# A nanobody against a putative quinol monooxygenase

The target was a putative quinol monooxygenase from Actinomycetes.

Target sequence: MERYVFAKVTARPGNGPALRAAAQRIVPATRAEDGCLAYGLFQSAEDENELWFSARWRDQDALDAHGVSAHVAVWLGEVDRLATGPVQVSVARDVSEGEGE

Starting nanobody, numbered sequentially along the chain: QVQLVETGGGLVQTGGSLRLSCKASGRTRFIDSFGWFRQAPGKERDFVAKIRASTGSETYADSVKGRFTISRDNASNMVYLLMNNLKPEDTAVYYCAASRYFGLSAGRRDLWAYWGQGTQVTVSS

Modelled complex:
Amino acid sequence: MERYVFAKVTARPGNGPALRAAAQRIVPATRAEDGCLAYGLFQSAEDENELWFSARWRDQDALDAHGVSAHVAVWLGEVDRLATGPVQVSVARDVSEGEGE
Amino acid sequence: QVQLVETGGGLVQTGGSLRLSCKASGRTRFIDSFGWFRQAPGKERDFVAKIRASTGSETYADSVKGRFTISRDNASNMVYLLMNNLKPEDTAVYYCAASRYFGLSAGRRDLWAYWGQGTQVTVSS
């Protein structure tokens, strides 16, 4: 089943531009992954330190491979350095058309 | 950066109960999930249970579902595994684990970066 992912991370004060740059660096690599169907990075309109990701993955195996990838490992190191806490992730399924998956 | 220490193992009779504890220390605020794995002699280290720090969402291996309960006390940085209705096949070394990866899969050991040294649980017939 396809997996939708919504994620949020917040930079510590002063670290907004650096965290955004680190997040931007994983976008091309993530979009190139087998099973990445969509991937976006967004900045909150109300808080420039707050970043959001949206993603769609072909299946759980594709999402797990993303989680152990080299570019995610580098990203998590930057999160440790720059953010107030871990990336807050929600994994979801599409229910827009009822239960007909 | 994160240290995990298990306690509470021991010998218990079939049908008995035991509570394992795991004290987490260090940079625990960046941990996404805590979990328990177990390793029986001659077997691979297998997933038992996990809890997401941010949501409290719990996931269990099928073999323990309905018998084991994972819980977490954020204030004390303690993770617990309450094991009820224990069986001889539950005999294993139990490991506390922690992951900075956002916890999408339960059973993949390569998603778990931090491990304790383990505590022995022996269930006698």

All the structures and binding outcomes here were computed, and none was measured.

## The binding loops and the target's helices and strand

Let's begin with two replacements in the binder's CDR3, L104M and R108G. L104 had rested against V91 on a target strand, and R108 against D64 on a target helix. The variant was predicted to engage the target less strongly than the parent, meaning the best design so far.

It could not be placed reliably on the target, so there were no new contacts to inspect. Methionine is more flexible than leucine, and glycine gives up a side chain while loosening the backbone. Either might have unsettled the loop.

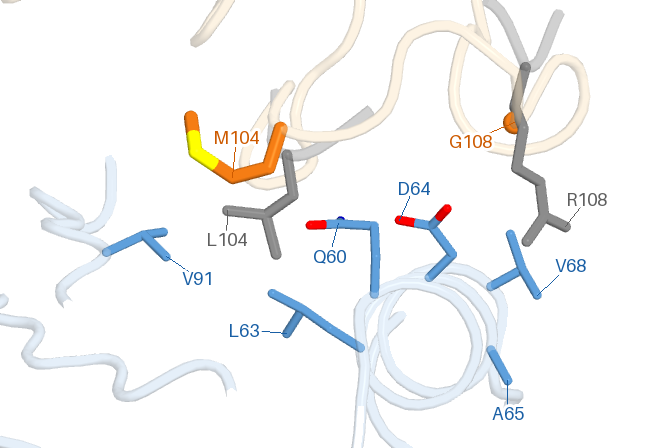
L104M and R108G near target D64 and V91, with old side chains in gray, new ones in orange and target residues in blue. The close-ups each come from a single predicted structure, whose polar contacts are dashed; the text follows the consensus of the predictions, so the two can differ.

The next step paired Y101D with F102S, also in CDR3. Y101 had hydrogen-bonded to the backbone of target L63 and leaned on G67, while F102 lay against target L63 and V89. By prediction, this variant probably bound far less strongly than the parent.

Its position on the target was uncertain too. Two broad rings had given way to small polar groups, which presumably left a largely nonpolar patch uncovered, though we can't divide the blame between them.

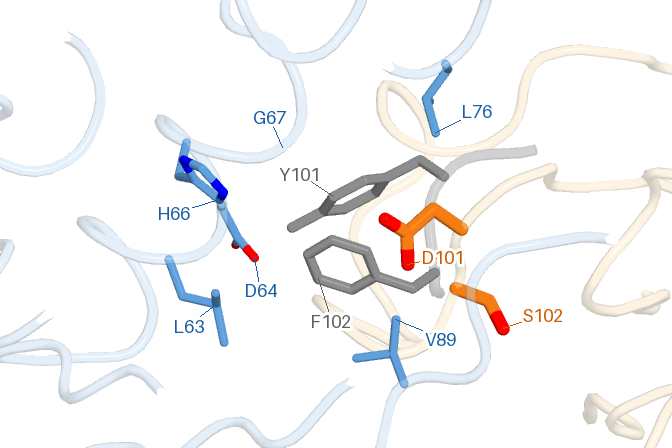
Y101D and F102S with target L63, G67 and V89.

Then came F30Y in CDR1 together with R52L in CDR2. F30 had covered target V79, D80, G85 and P86, and R52 had donated a hydrogen bond to the backbone of target V89. For this variant, we expected binding to be weaker than the parent's.

No dependable arrangement emerged. A leucine side chain cannot make the arginine's hydrogen bond, and tyrosine's hydroxyl needs room and a partner, so either replacement could have been responsible. The starting design remained the parent.

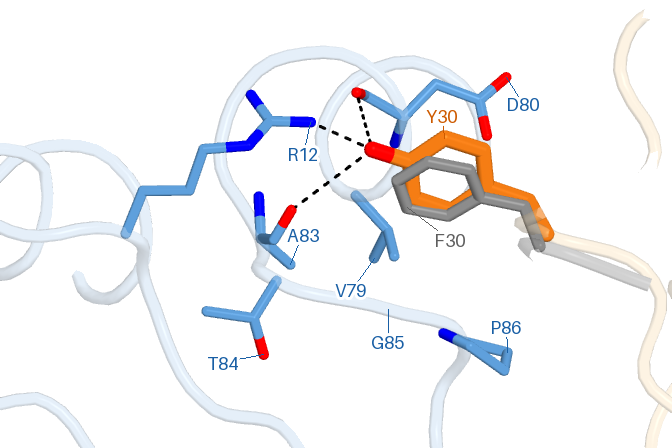
F30Y beside target V79, D80, G85 and P86.

## The surface around target D64 and V68

Now consider L111F on its own. This CDR3 leucine had sat against V68 on the target helix. Modeling suggested that, upon L111F, the binder retained about the same affinity.

The ring reached target D64 and G67 as well as V68, and binder L104 picked up a contact with target R3. Touching more of the target evidently did not guarantee a benefit, and the parent kept its leucine.

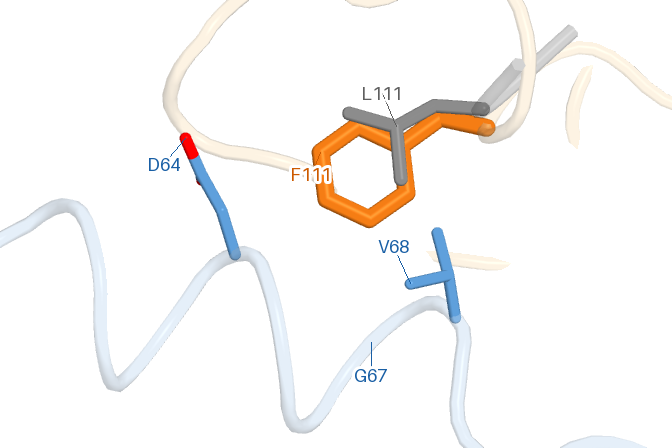
L111F with target D64, G67 and V68.

The following step was R108W, at the CDR3 arginine that lay against target D64. The mutant was expected to bind much less avidly than the parent.

It had no trustworthy placement. Arginine is flexible and positively charged, a natural neighbor for aspartate, whereas tryptophan is rigid and neutral. The glycine tried earlier also lacked that charge, so both results were consistent with a preference for arginine here.

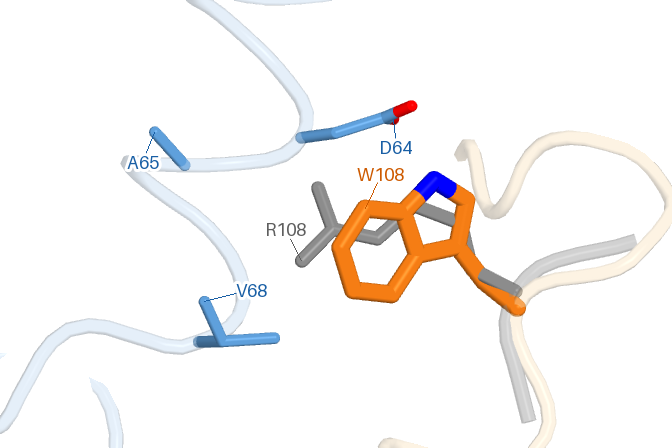
R108W near target D64, A65 and V68, with the variant overlaid on the parent's pose.

Next, R29P in CDR1 came with S105R in CDR3. R29 had only grazed target P86, and S105 had hydrogen-bonded to target D64. With this pair, predicted binding came out stronger than for the parent, and the variant took its place.

P29 just brushed target D80, while R105 lay against target Q60 and formed salt bridges with D61 and D64. Elsewhere, the backbone of binder F30 gained a hydrogen bond to target D80, and binder R108 gained a salt bridge with D64. Proline restricts a backbone and may have steadied CDR1. The new charge pairs offered another explanation, and this step could not separate the two.

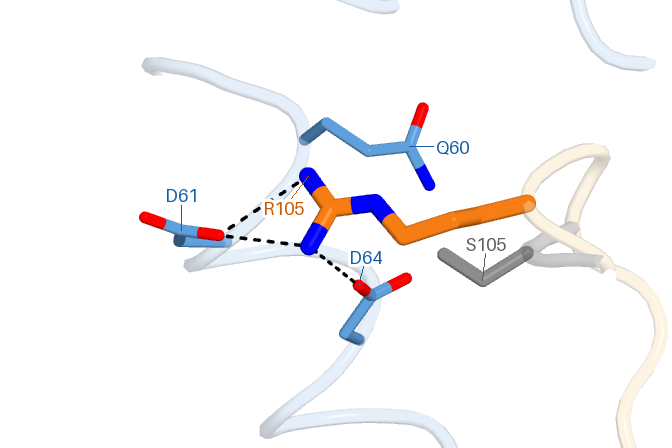
S105R beside target Q60, D61 and D64.

On that new parent, L104Q was combined with L111F. L104 had been resting on target V91, while L111 now made only glancing contact with V68. The variant was predicted to engage the target far less strongly than the parent.

The complex was too uncertain to yield contacts. Glutamine's polar amide is a poor match for valine, which may have mattered. But the phenylalanine had not been tested alone on this parent, so we couldn't excuse it.

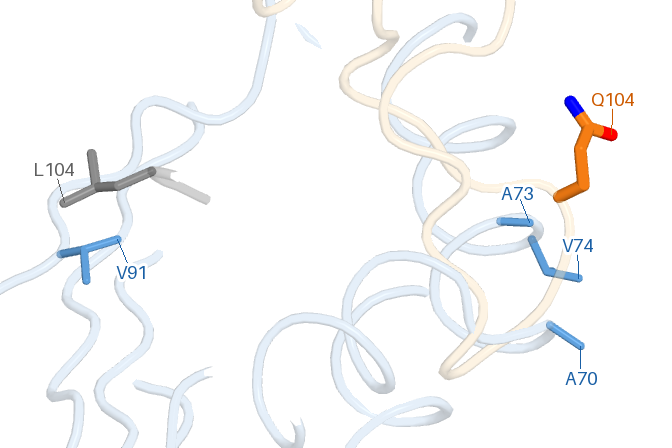
L104Q near target V91, with the variant overlaid on the parent's pose.

## CDR1 and the target loop around P86

Let's turn to F30I and D32Y, both in CDR1. F30 had covered target V79, D80, G85 and P86, with its backbone bonded to D80, and D32 had made no lasting contact. The variant was predicted to bind more strongly, and it became the parent.

I30 kept the backbone bond and most of the contacts, but no longer reached target V79. Y32 settled against target L76, P86 and V87 and hydrogen-bonded to the backbone of V87. In CDR3, R105 added close contact with target D64, while F102 left target L63. Tyrosine seemed the likelier source of the gain, since its ring suits a nonpolar patch and it can also satisfy an exposed backbone group. Still, the replacements had arrived together.

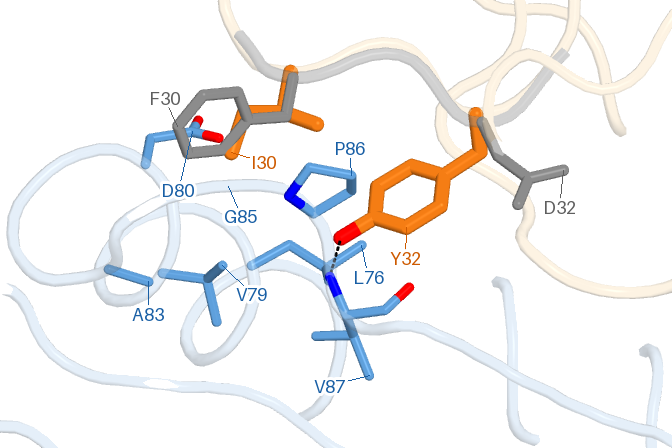
F30I and D32Y with target L76, V79, D80, P86 and V87.

The next step made I30L and F102Y. I30 had lain on target D80, G85 and P86, with its backbone bonded to D80, and F102 had touched target G67 and V89. For this variant, we expected binding to be much weaker than the parent's.

No reliable binding geometry was found. Notice how modest the chemistry was: a shifted branch and an added hydroxyl. Either might have disturbed a snug fit, but we had no contacts to tell us which.

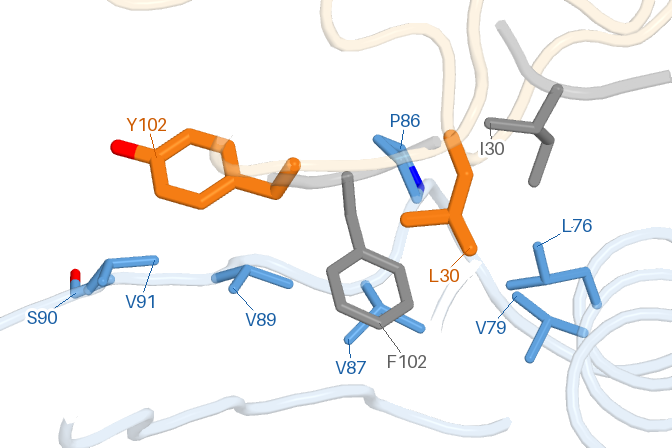
I30L and F102Y near target V79, P86, V87 and V89.

## CDR3 along the target helix from Q60 to V68

R105S then restored the original serine. The arginine had lain against target Q60 and D64 and formed salt bridges with D61 and D64. Modeling suggested that, upon R105S, the binder gained affinity, and the serine was carried forward.

S105 hydrogen-bonded to target Q60 and D64. A short side chain may have made its polar contacts more cheaply than a long one that had to be held still. So the salt bridges were dispensable on this parent, which hinted that R29P had driven the gain when it arrived with S105R.

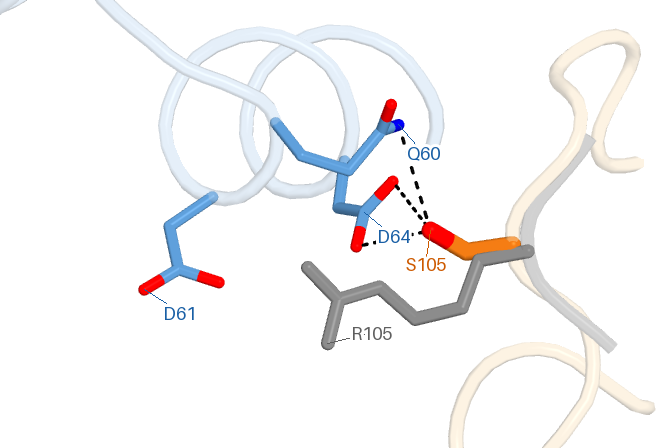
R105S with target Q60, D61 and D64.

L111F was then tried alone on this parent, where the leucine only skimmed target V68. The mutant was expected to bind far less avidly than the parent.

It could not be positioned with any assurance. The same replacement had been tolerated in the starting design, so its effect depended on the rest of the binder. Perhaps the loops now left less room for a ring, although the contacts didn't show why.

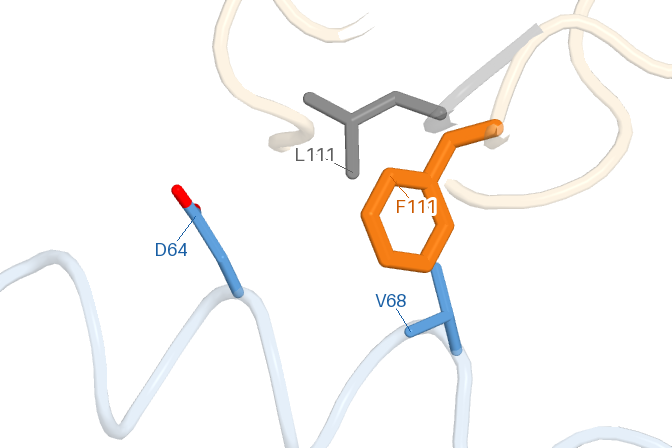
L111F near target D64 and V68, with the variant overlaid on the parent's pose.

## Binder position 100 and target D80

R100K exchanged one positive residue for another in CDR3, where R100 had formed a salt bridge with D80 on a target helix. With R100K, predicted binding came out much weaker than for the parent.

The model offered no convincing complex. Charge alone was apparently insufficient. Arginine reaches farther than lysine, and its flat guanidinium group can meet both oxygens of a carboxylate, so geometry probably mattered.

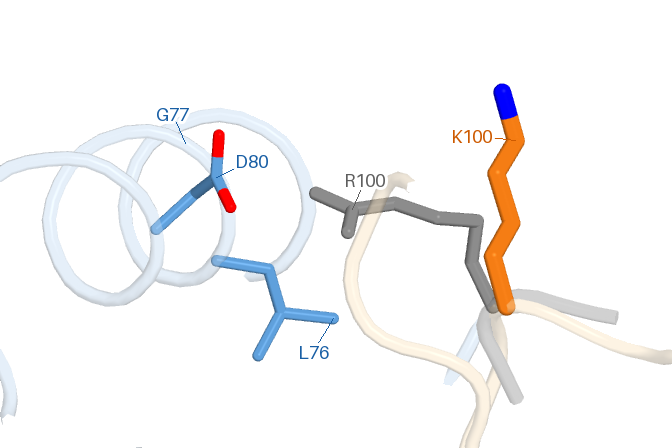
R100K with target L76, G77 and D80.

R100E put a negative charge in place of that same partner of target D80. The variant was predicted to engage the target far less strongly than the parent.

Again its placement was unreliable. Glutamate could not pair with D80 and would probably repel it. Since lysine had also fared badly, however, losing arginine's particular shape may have been enough.

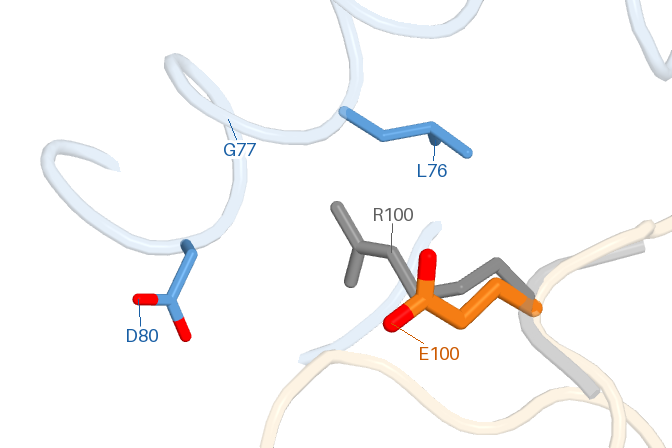
R100E with target L76, G77 and D80.

Another step combined R100K with F102Y. R100 had paired with target D80, and F102 by now touched target G67, V72 and V89. As modeled, this variant probably bound much less strongly, and the parent stayed as it was.

There were no dependable contacts to read. R100K alone had already caused a large predicted loss, so we learned little about the tyrosine, except that it did not compensate.

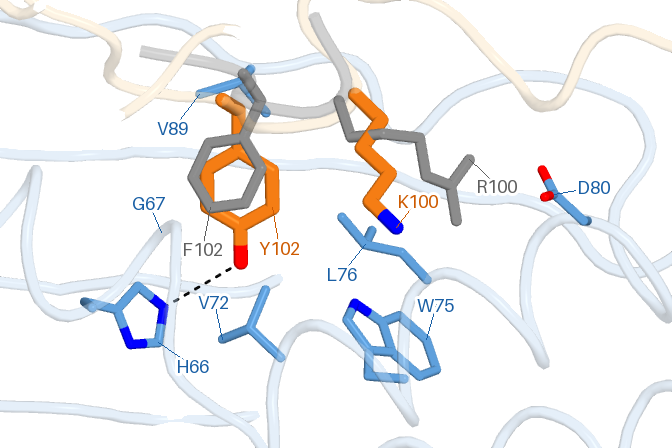
R100K and F102Y near target G67, V72, D80 and V89.

## The binder's nonpolar contacts

Back in CDR1, I30F restored the starting phenylalanine. The isoleucine had covered target D80, G85 and P86, with a backbone hydrogen bond to D80. For the I30F variant, we expected binding to be stronger than the parent's, and it became the new parent.

The ring kept those contacts and regained target V79, while binder F102 added a contact with target H66. A broad, flat side chain seemed to cover this junction of helix and loop better than a branched one. That also strengthened the case that D32Y had supplied the benefit when it came with F30I.

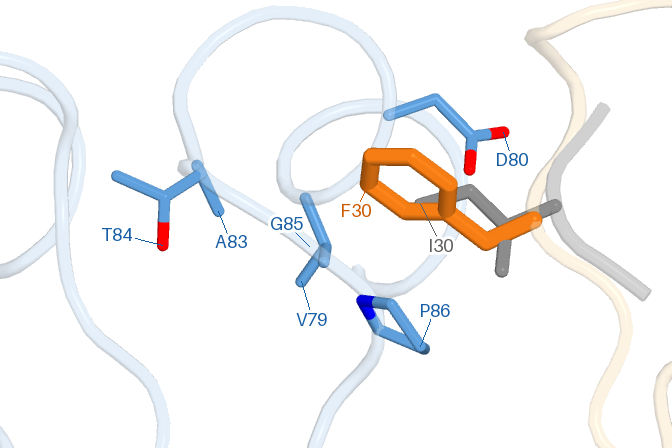
I30F with target V79, D80, G85 and P86.

L104F placed a ring where the CDR3 leucine had rested against target V91. Modeling suggested that, upon L104F, the binder lost affinity, so the leucine stayed.

F104 was no longer on V91 and only brushed target D64 and V68. Binder Y101 gained contact with V68 but lost its hydrogen bond and packing with D64, and binder R52 lost its bond to the backbone of target V89. The larger side chain apparently did not fit the leucine's place, and the disturbance spread to other contacts.

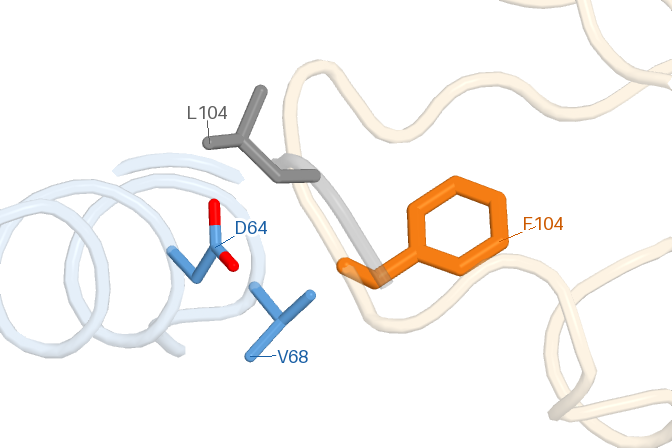
L104F near target D64 and V68, with the parent overlaid on the variant's pose.

L111F was also made on this parent, whose leucine still lay just within reach of target V68. The mutant was expected to bind much less avidly than the parent.

No credible placement was obtained, and the contacts left the loss unexplained. A residue that hardly meets the target may still help to shape its own loop.

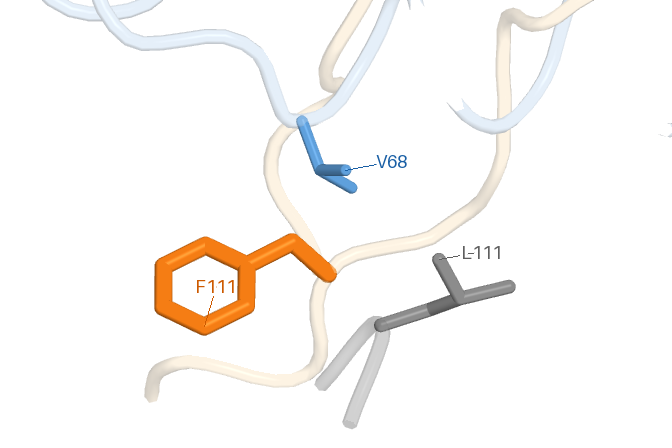
L111F near target V68, with the variant overlaid on the parent's pose.

## What this target wants

The best design overall was the parent established by I30F. It differed from the start only by R29P and D32Y, yet it was predicted to bind far more strongly, with a confidently modeled interface.

Final sequence: QVQLVETGGGLVQTGGSLRLSCKASGRTPFIYSFGWFRQAPGKERDFVAKIRASTGSETYADSVKGRFTISRDNASNMVYLLMNNLKPEDTAVYYCAASRYFGLSAGRRDLWAYWGQGTQVTVSS

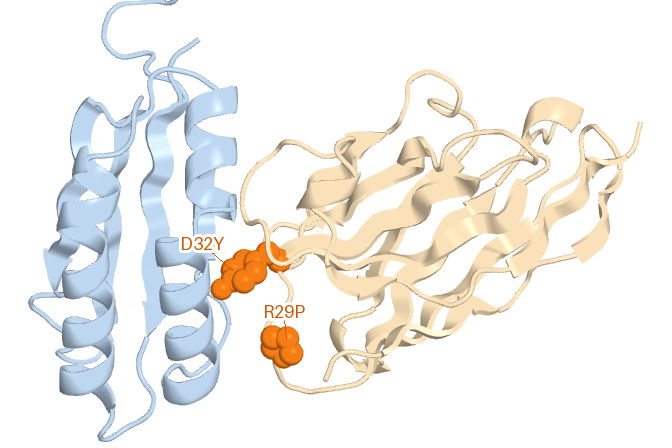
The whole final complex, with the target in pale blue, the binder in pale orange and side chains that differ from the start as orange spheres.

So what did the predictions favor? In the binder's CDR1, they favored phenylalanine at 30 over target V79, D80, G85 and P86, and tyrosine at 32 against target L76, P86 and V87. Proline at 29 accompanied these, perhaps steadying the loop. Target D80 was a focal point, meeting binder T28, the backbone of F30 and the side chain of R100, where neither lysine nor glutamate could stand in for arginine.

Around target D64, the favored design offered hydrogen bonds from binder Y101 and a small serine at 105, plus a salt bridge from R108. Binder F102 spanned target H66, G67, V72 and V89, leucine at 104 fitted against target V91, and R52 bonded to the backbone of V89. The preferences at binder positions 52, 101 and 102 were less certain, because these were only ever changed in pairs.

The predictions argued against stripping the aromatic rings from CDR3, against arginine at 105, and against bulky rings at 104, 108 and, once the binder had changed elsewhere, 111. Above all, they favored side chains whose shape fitted the site over those that merely offered more bulk or a complementary charge.